# Design review of an antibody Fv against a DUF3861 family protein

The target is a DUF3861 family protein from Flavobacteriales, possibly a single domain of it.

Target sequence: MGKKSNKYKLSLELIELIRPDNSEYLPIVIEFDNHDNIFKIIERMKKRNRFKTEQQSVEFAIGLKLFSEVMLKNKDNPLFE

Starting Fv, with heavy (HC) and light (LC) chains each numbered sequentially: VH: QVQLQQSGADLVRPGASVKLSCTASGFSIIIYYMHWVKQRPEQGLEWIGRILVGIEDAKYAPKFQDKATLTADTSSNTAYLQLSSLTSEDTAVYYCGRGIGSLSWGQGTTLTVSS VL: DIVMTQSQKLMSTSVGDRVSITCKASQIVDKDVAWYQQKPGQSPKPLIYLAKKRHTGVPDRFTGSGSGTDFTLTINNVQSDDLADYFCLQLYTDPFTFGAGTKLELK

Here is the predicted structure of the unmutated complex.
Amino acid sequence: MGKKSNKYKLSLELIELIRPDNSEYLPIVIEFDNHDNIFKIIERMKKRNRFKTEQQSVEFAIGLKLFSEVMLKNKDNPLFE
Amino acid sequence: QVQLQQSGADLVRPGASVKLSCTASGFSIIIYYMHWVKQRPEQGLEWIGRILVGIEDAKYAPKFQDKATLTADTSSNTAYLQLSSLTSEDTAVYYCGRGIGSLSWGQGTTLTVSS
Amino acid sequence: DIVMTQSQKLMSTSVGDRVSITCKASQIVDKDVAWYQQKPGQSPKPLIYLAKKRHTGVPDRFTGSGSGTDFTLTINNVQSDDLADYFCLQLYTDPFTFGAGTKLELK
């Protein structure tokens, strides 16, 4: 049976550098599983209105959710002491 | 030094609600899992739930789903356990804890529910 | 729910002995088991995490072993200060669950 998880995709694409360089940066796409409905978490964080913009609430929710999942999958890593 | 300081002993009547507190020092609770555990002599230790404080993501053991509410106040660095519709079965010592691979515990709060 | 069974509720021992306290999970929990020591009137103290790793400050006479379903806390050269209750906890899946505890007392 195992744990059931929602499936998500997240993409990061560079639009513009302040200081352009000769490097090309391909988009990063990650696919991950999470037990939570992250979109409901995002809506709750928007309603809390803790940040200057709604977008910052979205960024905070996604960021902390990804960070917490890495922590849980790497419990013995000294970084998380 | 990391420390969890819990609120003092409380005596309450059946049917009431109570809010127990757990204040952290030495770290910010925002990015950590905070847990709550109930201890009774004959029933032992029971995990109530955990909260990932910064996004208010709480998970509960099924038996506490309708009894407990986990919240936090990041400005005071404090986690809370609210218990509703109190009965004598809620008489226990309650611990808060921080962790993912084990728990670092507060000192406990004794709750007594007496008619 | 995963049941964590500590089959011995009470173990009598003597100073200097070697004691093994067991904990059996009703399902596989990999290595996600912690051990705690608790004395009367005190909060639990962490001893072992991830089945085998000692928490900071825990004497090396405390060792943890096992993986999967069968776990053991071994206390070598028991001291009078080791007389306490010992609990296992699985942190593999929700709800997290504790063993009922094993009390270690002096003969």
């Amino acid at each position: 049976m195992g744990k059931k998880s929602n499936k998500y995709k997240l993409s990061l694409e560079l639009i513009e550098l302040i200081r352009p360089d000769n490097s090309e940066y391909l988009p990063i796409v990650i696919e991950f599983d999470n037990h939570d409905n992250i979109f409901k978490i995002i809506e709750r964080m928007k309603k809390r209105n803790r940040f200057k913009t709604e977008q910052q609430s979205v960024e905070f929710a996604i960021g902390l959710k990804l960070f917490s999942e890495v922590m849980l999958k790497n419990k013995d890593n000294p970084l998380f002491e | 030094q990391v420390q969890l300081q819990q609120s003092g002993a409380d005596l309450v009547r059946p049917g009431a609600s109570v809010k127990l507190s757990c204040t952290a020092s030495g770290f910010s609770i925002i990015i950590y899992y905070m847990h709550w555990v109930k201890q009774r002599p004959e029933q032992g230790l029971e995990w109530i739930g955990r909260i990932l404080v910064g996004i208010e993501d709480a998970k509960y053991a099924p038996k506490f789903q309708d009894k407990a509410t986990l919240t936090a106040d990041t400005s005071s660095n404090t986690a809370y356990l609210q218990l509703s519709s109190l009965t004598s079965e809620d008489t226990a010592v309650y611990y808060c804890g921080r962790g993912i691979g084990s728990l670092s515990w507060g000192q406990g709060t004794t709750l007594t529910v007496s008619s | 729910d995963i049941v964590m069974t500590q089959s011995q509720k009470l173990m009598s021992t003597s100073v200097g002995d070697r004691v093994s306290i067991t904990c059996k999970a009703s399902q596989i929990v990999d290595k996600d088991v912690a051990w705690y020591q608790q004395k009367p009137g005190q909060s639990p103290k962490p001893l072992i995490y991830l089945a085998k790793k000692r928490h900071t400050g825990v004497p090396d006479r405390f060792t943890g072993s096992g993986s999967g379903t069968d776990f053991t806390l071994t206390i070598n050269n028991v001291q009078s200060d080791d007389l306490a209750d010992y609990f296992c906890l699985q942190l593999y899946t929700d709800p997290f669950t504790f063993g009922a505890g094993t009390k270690l007392e002096l003969k």

All structures and binding effects described here are computed predictions, not experimental results.

1. HC Gly54 to Pro and LC Leu91 to Tyr are applied to the starting design, the first baseline. Gly54, in CDR-H2, grazes target Met45, Arg50, Phe60 and Leu64, while the backbone of Leu91, in CDR-L3, hydrogen bonds to target Lys75. The variant is a far poorer predicted binder and is dropped. It has no reliable pose to inspect. Proline may distort a closely fitted loop, or tyrosine may crowd its neighbours.

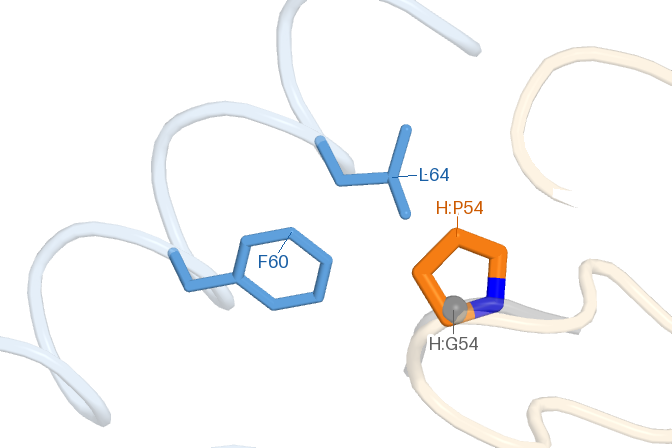
HC Gly54 to Pro near target Phe60 and Leu64, overlaid on the baseline pose, with the old residue gray, the new one orange and the target's residues blue. Here and below, any dashes link polar atoms that lie close in one sampled model; the text follows the consensus of the predictions, so the two can differ.

2. HC Tyr33 becomes Phe and HC Asp57 becomes Asn. Tyr33, in CDR-H1, packs against target Ser68, Met71 and Leu72. Asp57, in CDR-H2, forms a salt bridge with target Lys65 but lies near the like charge of target Asp36. Computed binding goes up, and this variant becomes the baseline. Phe33 keeps the Ser68 and Leu72 contacts, Asn57 hydrogen bonds to Lys65 and touches target Ile41, and HC Ile55 now reaches target Met45. Relief of charge repulsion is a plausible cause, though removing a hydroxyl beside nonpolar residues could also help.

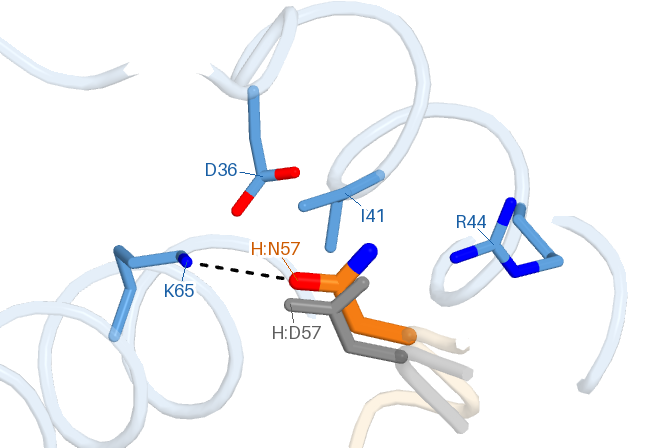
HC Asp57 to Asn, with target Asp36, Ile41, Arg44 and Lys65.

3. This variant combines HC Asn57 to Phe with HC Ile100 to Asn. Asn57 contacts target Ile41 and Lys65. Ile100, in CDR-H3, rests on target Met71, Leu72 and Lys75, and its backbone hydrogen bonds to Lys75. The pair underperforms in silico, so the baseline stands. Phe57 packs on target Asp36 and Ile41 without bonding to Lys65. Asn100 bonds to the Met71 backbone but loses Leu72 and the Lys75 hydrogen bond, and LC Lys53 loses its bond to the backbone of target Asp76. A polar amide probably suits the Met71 and Leu72 patch less well than isoleucine.

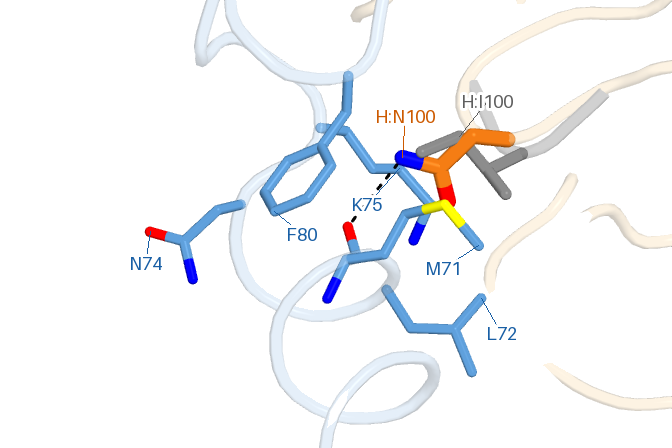
HC Ile100 to Asn, with target Met71, Leu72, Asn74, Lys75 and Phe80.

4. In CDR-H1, HC Ile29 goes to Met, Ile30 to Val and Ile31 to Thr. Ile29 has no lasting target contact, Ile30 touches target Phe60, and Ile31 lies against target Leu64 and Phe67. The result is a better predicted binder, and all three substitutions are carried forward. Met29 stays off the target, Val30 still meets Phe60, and Thr31 keeps only Leu64. These contacts do not explain the gain.

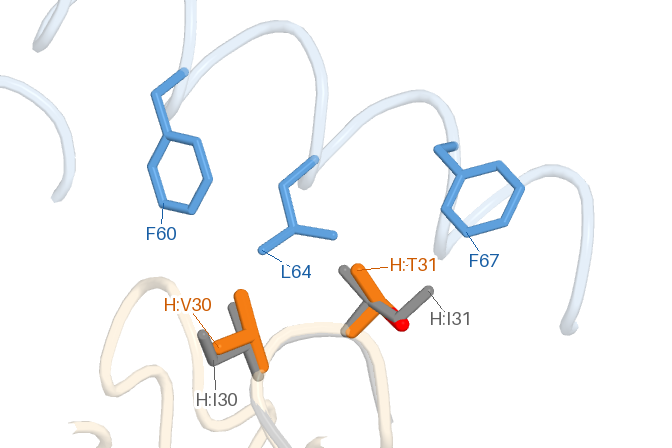
HC Ile31 to Thr and Ile30 to Val, with target Phe60, Leu64 and Phe67.

5. HC Glu56 to Leu is paired with LC Lys53 to Arg. Glu56, in CDR-H2, forms salt bridges with target Arg48 and Arg50, packs on target Met45 and Arg48, and bonds through its backbone to target Arg44. Lys53, in CDR-L2, pairs with target Asp76 and Glu81 and bonds to the Asp76 backbone. The substitutions are predicted to weaken binding and are not kept. Leu56 retains the backbone bond and Arg48 packing but cannot form salt bridges, while Arg53 keeps the Glu81 bridge and loses the one to Asp76. Lost charge pairing likely outweighs a new hydrogen bond from HC Thr74 to Arg50.

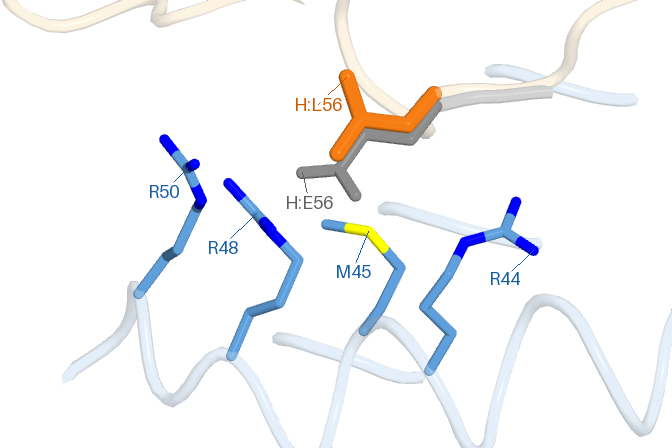
HC Glu56 to Leu, with target Arg44, Met45, Arg48 and Arg50.

6. HC Phe33 to Tyr and HC Asn57 to Asp restore the starting residues. In the baseline, Phe33 touches target Ser68 and Leu72, and Asn57 touches target Ile41. Computed binding goes down, and Phe and Asn stay. Tyr33 regains target Met71 and Asp57 regains its bridge to target Lys65, but the acid again sits near target Asp36, and HC Glu56 stops packing on target Met45 and Arg48. This agrees with variant 2 in suggesting that the bridge does not repay the repulsion, although the two positions again change together.

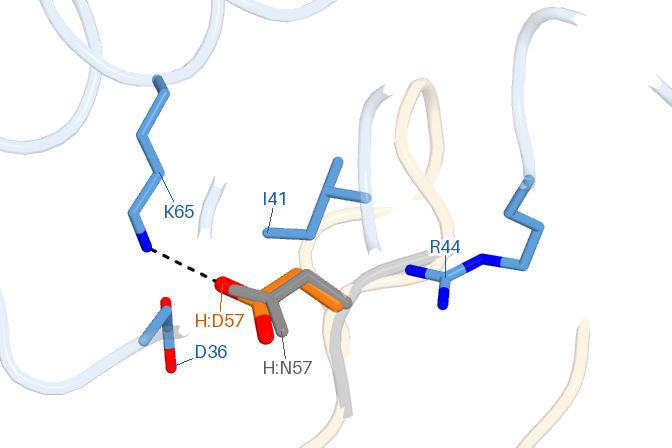
HC Asn57 to Asp, with target Asp36, Ile41, Arg44 and Lys65.

7. HC Gly54 changes to Arg and HC Ile55 to Leu. Gly54 skims the target near Phe60 and Leu64. Ile55 nestles among the target's helical residues Ile41, Met45, Phe60, Ala61, Leu64 and Lys65, with a backbone hydrogen bond to target Arg44. The variant underperforms badly in silico and is discarded. No dependable pose emerges. Arginine would bring bulk and positive charge close to target Arg50, and leucine's different branching may fit the pocket poorly.

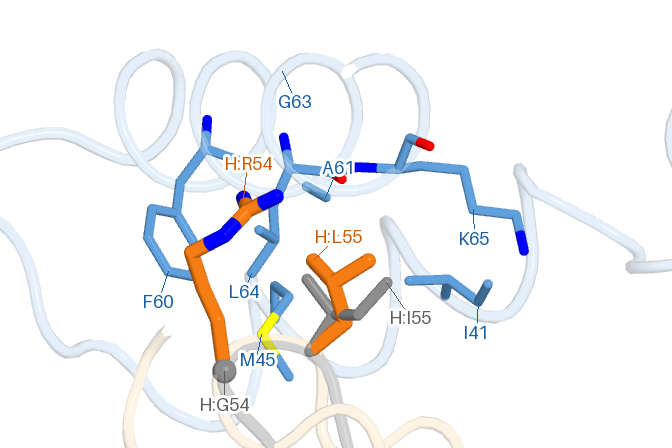
HC Ile55 to Leu and Gly54 to Arg, overlaid on the baseline pose, with target Ile41, Met45, Phe60, Ala61, Gly63, Leu64 and Lys65.

8. The substitutions are HC Glu56 to Tyr, LC Leu50 to Trp and LC Tyr92 to Ile. Glu56 pairs with target Arg48 and Arg50, Leu50 in CDR-L2 lies on target Lys75 and Asp76, and Tyr92 in CDR-L3 makes no steady contact. This is a poorer predicted binder, leaving the baseline unchanged. Tyr56 keeps the packing and hydrogen bonds to Arg50, but the salt bridges are gone. Trp50 touches the same residues as leucine, and Ile92 stays clear. The HC Ile100 bond to Lys75 and the LC Lys31 bridge to Asp76 also disappear, so lost polar contacts in either area could be responsible.

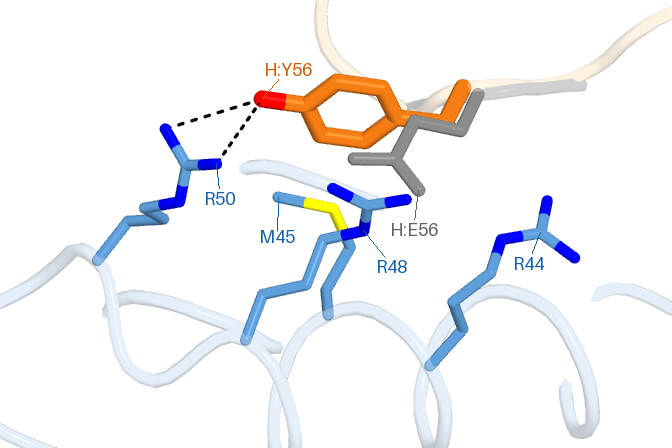
HC Glu56 to Tyr, with target Arg44, Met45, Arg48 and Arg50.

9. Within CDR-H2, HC Leu52 becomes Val and HC Ile55 becomes Phe. Leu52 packs against target Ser68, and Ile55 occupies the pocket between target Ile41, Met45 and Leu64. Computed binding drops sharply, and neither substitution is retained. With no trustworthy pose, the cause is uncertain: a phenyl ring may overfill the pocket, and valine may fall short of Ser68.

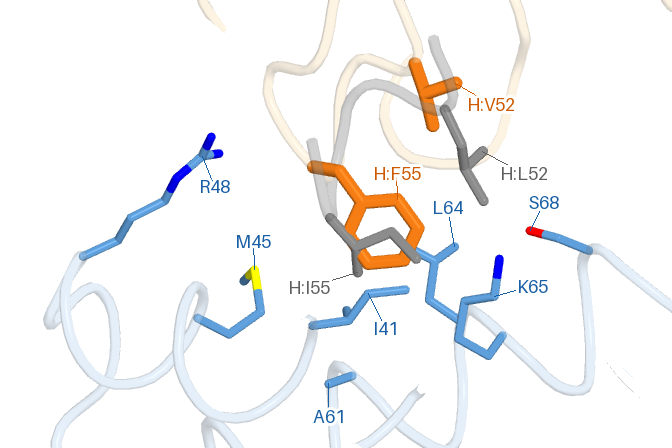
HC Ile55 to Phe and Leu52 to Val, with target Ile41, Met45, Arg48, Ala61, Leu64, Lys65 and Ser68.

10. HC Leu52 to Tyr comes with LC Asp32 to Gln. Leu52 sits on target Ser68, while Asp32, in CDR-L1, only brushes target Lys75. The combination is predicted to weaken binding greatly and is set aside. It yields no credible pose. Tyrosine may be too large to lie against the helix, and glutamine removes a negative charge near Lys75.

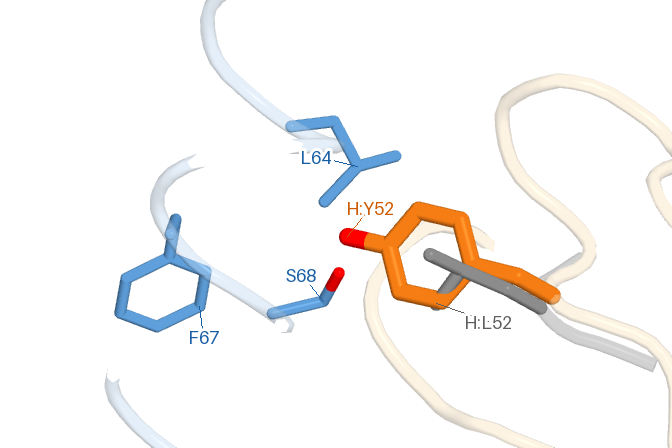
HC Leu52 to Tyr, overlaid on the baseline pose, with target Leu64, Phe67 and Ser68.

11. HC Tyr32 goes to Lys and HC Gly101 to Ala. Tyr32, in CDR-H1, has no persistent target contact, and Gly101, in CDR-H3, just reaches target Lys75. The variant outperforms the baseline in silico and replaces it. Ala101 packs on Lys75, LC framework residue Tyr49 gains a hydrogen bond to target Glu81, and Lys32 remains off the target. The added methyl may fill a small gap and steady the loop, though an indirect effect of Lys32 cannot be excluded.

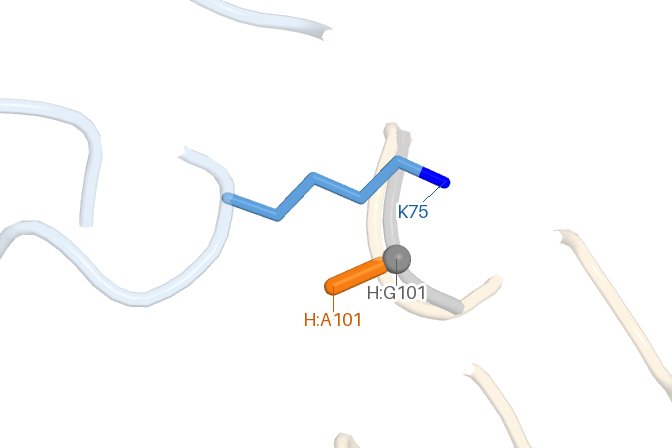
HC Gly101 to Ala, with target Lys75.

12. This variant carries HC Ile55 to Phe, HC Glu56 to Asp and LC Lys53 to Tyr. Ile55 fills the target's nonpolar pocket, Glu56 bridges to target Arg48 and Arg50, and Lys53 bridges to target Glu81. It is a much poorer predicted binder and is not pursued. As in variant 9, which shares Phe55, no pose can be assigned with confidence. Crowding in the pocket is therefore a suspect, but the shorter reach of aspartate and the loss of lysine's charge may also count.

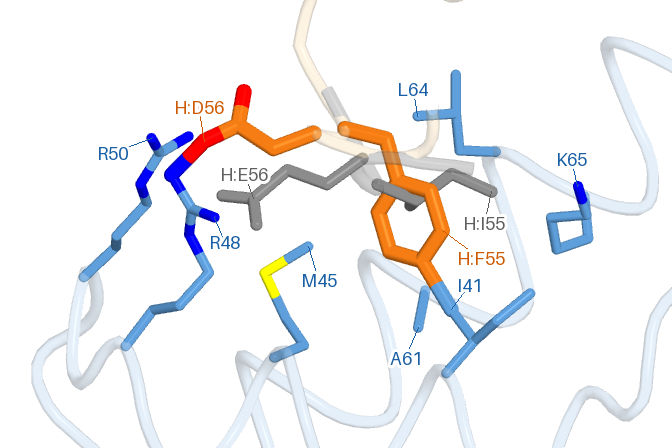
HC Ile55 to Phe and Glu56 to Asp, with target Ile41, Met45, Arg48, Arg50, Ala61, Leu64 and Lys65.

13. HC Leu52 to Val is combined with HC Gly54 to Asn. Leu52 contacts target Ser68, and Gly54 passes close to target Phe60 and Leu64. Computed binding falls steeply, so the baseline holds. The pose is unresolved, as it is with Pro or Arg at HC 54. That position may lack room for a side chain or need glycine's backbone freedom, although Val52 also appears in variant 9 and could be at fault.

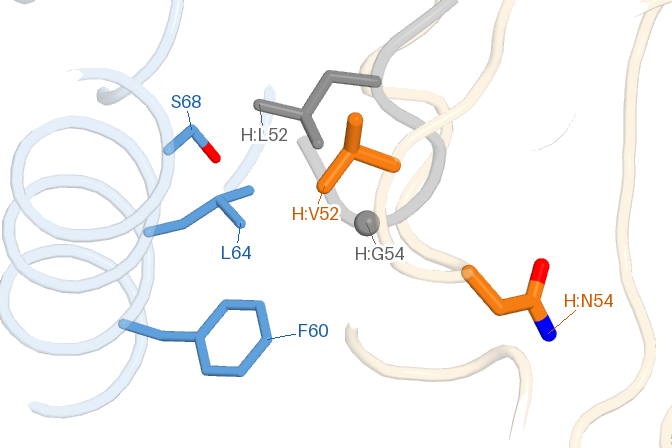
HC Gly54 to Asn and Leu52 to Val, with target Phe60, Leu64 and Ser68.

14. HC Phe33 changes to Met and HC Leu52 to Tyr. Both old residues touch target Ser68, and Phe33 also touches target Leu72. The pair underperforms by a wide margin in silico and is dropped. Met33 keeps only Leu72, while Tyr52 packs on Ser68 and target Leu64 and bonds to the Leu64 backbone. Meanwhile HC Thr31 loses Leu64, HC Ile55 loses target Phe60, and HC Glu56 stops packing on target Arg48. The larger ring may win its own contacts by pushing its neighbours off the target.

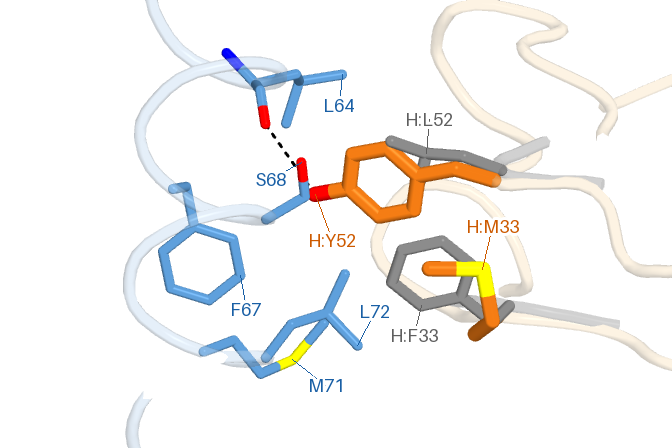
HC Leu52 to Tyr and Phe33 to Met, with target Leu64, Phe67, Ser68, Met71 and Leu72.

15. HC Glu56 becomes Met, HC Lys59 becomes Ile and HC Ile100 becomes Thr. Glu56 pairs with target Arg48 and Arg50, Lys59 in CDR-H2 pairs with target Asp36, and Ile100 lies on target Met71, Leu72 and Lys75. Together they are predicted to weaken binding severely, and none is kept. Met56 and Ile59 form no salt bridges, Thr100 keeps the packing without the backbone bond to Lys75, and LC Tyr49 loses target Glu81. Removing the charge pairs of CDR-H2 is the likeliest cause, and a new bridge from LC Asp32 to Lys75 does not make up for it.

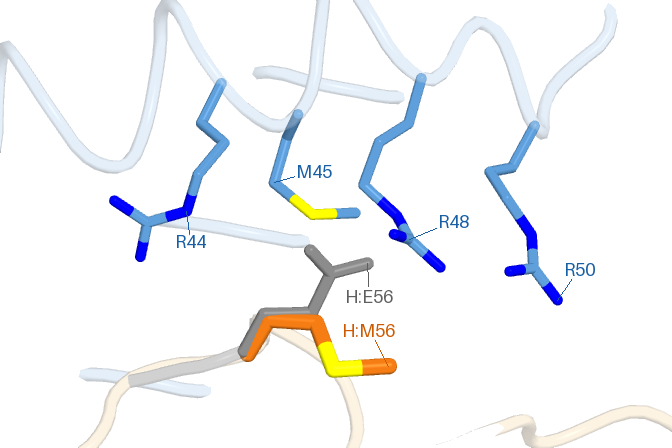
HC Glu56 to Met, with target Arg44, Met45, Arg48 and Arg50.

16. HC Ile55 to Val, HC Asn57 to Asp and HC Ile100 to Val are made together. Ile55 reaches across its pocket to target Lys65, Asn57 touches target Ile41, and Ile100 packs on and bonds to target Lys75. Computed binding goes down, and the baseline remains. Val55 stays in the pocket but loses Lys65. Asp57 bridges to Lys65 while again approaching target Asp36. Val100 keeps its packing but loses the backbone bond, and LC Tyr49 loses target Glu81. Looser fit and renewed repulsion probably both contribute.

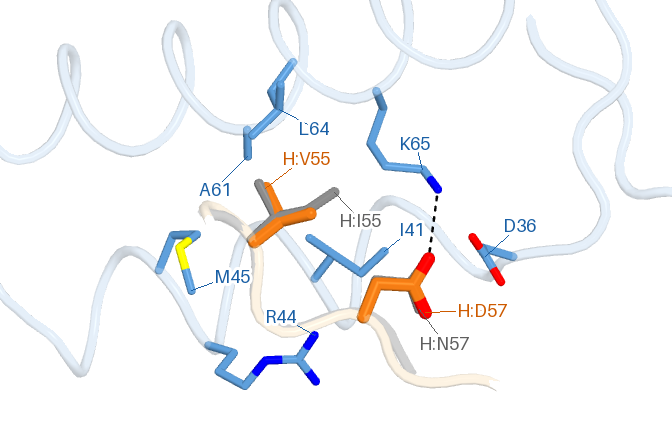
HC Ile55 to Val and Asn57 to Asp, with target Asp36, Ile41, Arg44, Met45, Ala61, Leu64 and Lys65.

The best design overall is variant 11, a far better predicted binder than the start, with a moderately confident modelled interface. It carries HC Ile29 to Met, Ile30 to Val, Ile31 to Thr, Tyr32 to Lys, Tyr33 to Phe, Asp57 to Asn and Gly101 to Ala, with the LC unchanged.

Final sequence: VH: QVQLQQSGADLVRPGASVKLSCTASGFSMVTKFMHWVKQRPEQGLEWIGRILVGIENAKYAPKFQDKATLTADTSSNTAYLQLSSLTSEDTAVYYCGRGIASLSWGQGTTLTVSS VL: DIVMTQSQKLMSTSVGDRVSITCKASQIVDKDVAWYQQKPGQSPKPLIYLAKKRHTGVPDRFTGSGSGTDFTLTINNVQSDDLADYFCLQLYTDPFTFGAGTKLELK

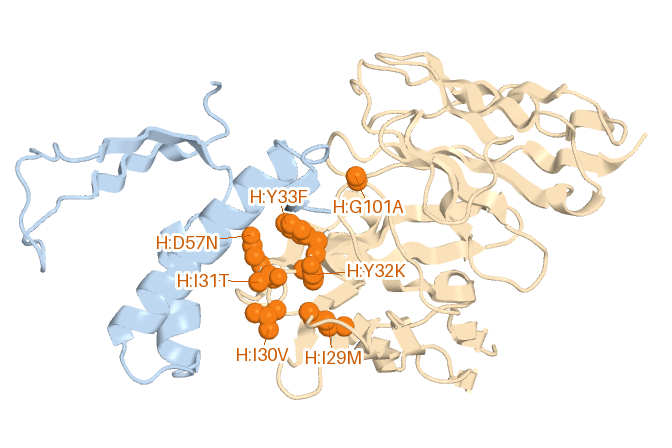
The whole final complex, with the target pale blue, the binder pale orange and side chains that differ from the start shown as orange spheres.

Every variant changes several residues, so preferences at single positions are inferences. The predictions favor a closely fitted CDR-H2, with HC Ile55 in the pocket formed by target Ile41, Met45, Phe60, Ala61, Leu64 and Lys65, flanked by HC Gly54 and Leu52. They favor an acid at HC 56 facing target Arg48 and Arg50, a base at HC 59 facing target Asp36, and neutral Asn at HC 57.

Along the target helix from Phe60 to Leu72, the favored partners are modest side chains at HC 30 and 31, Phe at HC 33 and Ile at HC 100. The adjoining target loop is met by HC Ala101, LC Leu50 and the LC Leu91 backbone at Lys75, by LC Lys31 at Asp76, and by LC Tyr49 and Lys53 at Glu81.

The predictions argue against any side chain at HC 54, resizing HC Leu52 or Ile55, removing the charge at HC 56, placing an acid at HC 57, and using a smaller or polar residue at HC 100.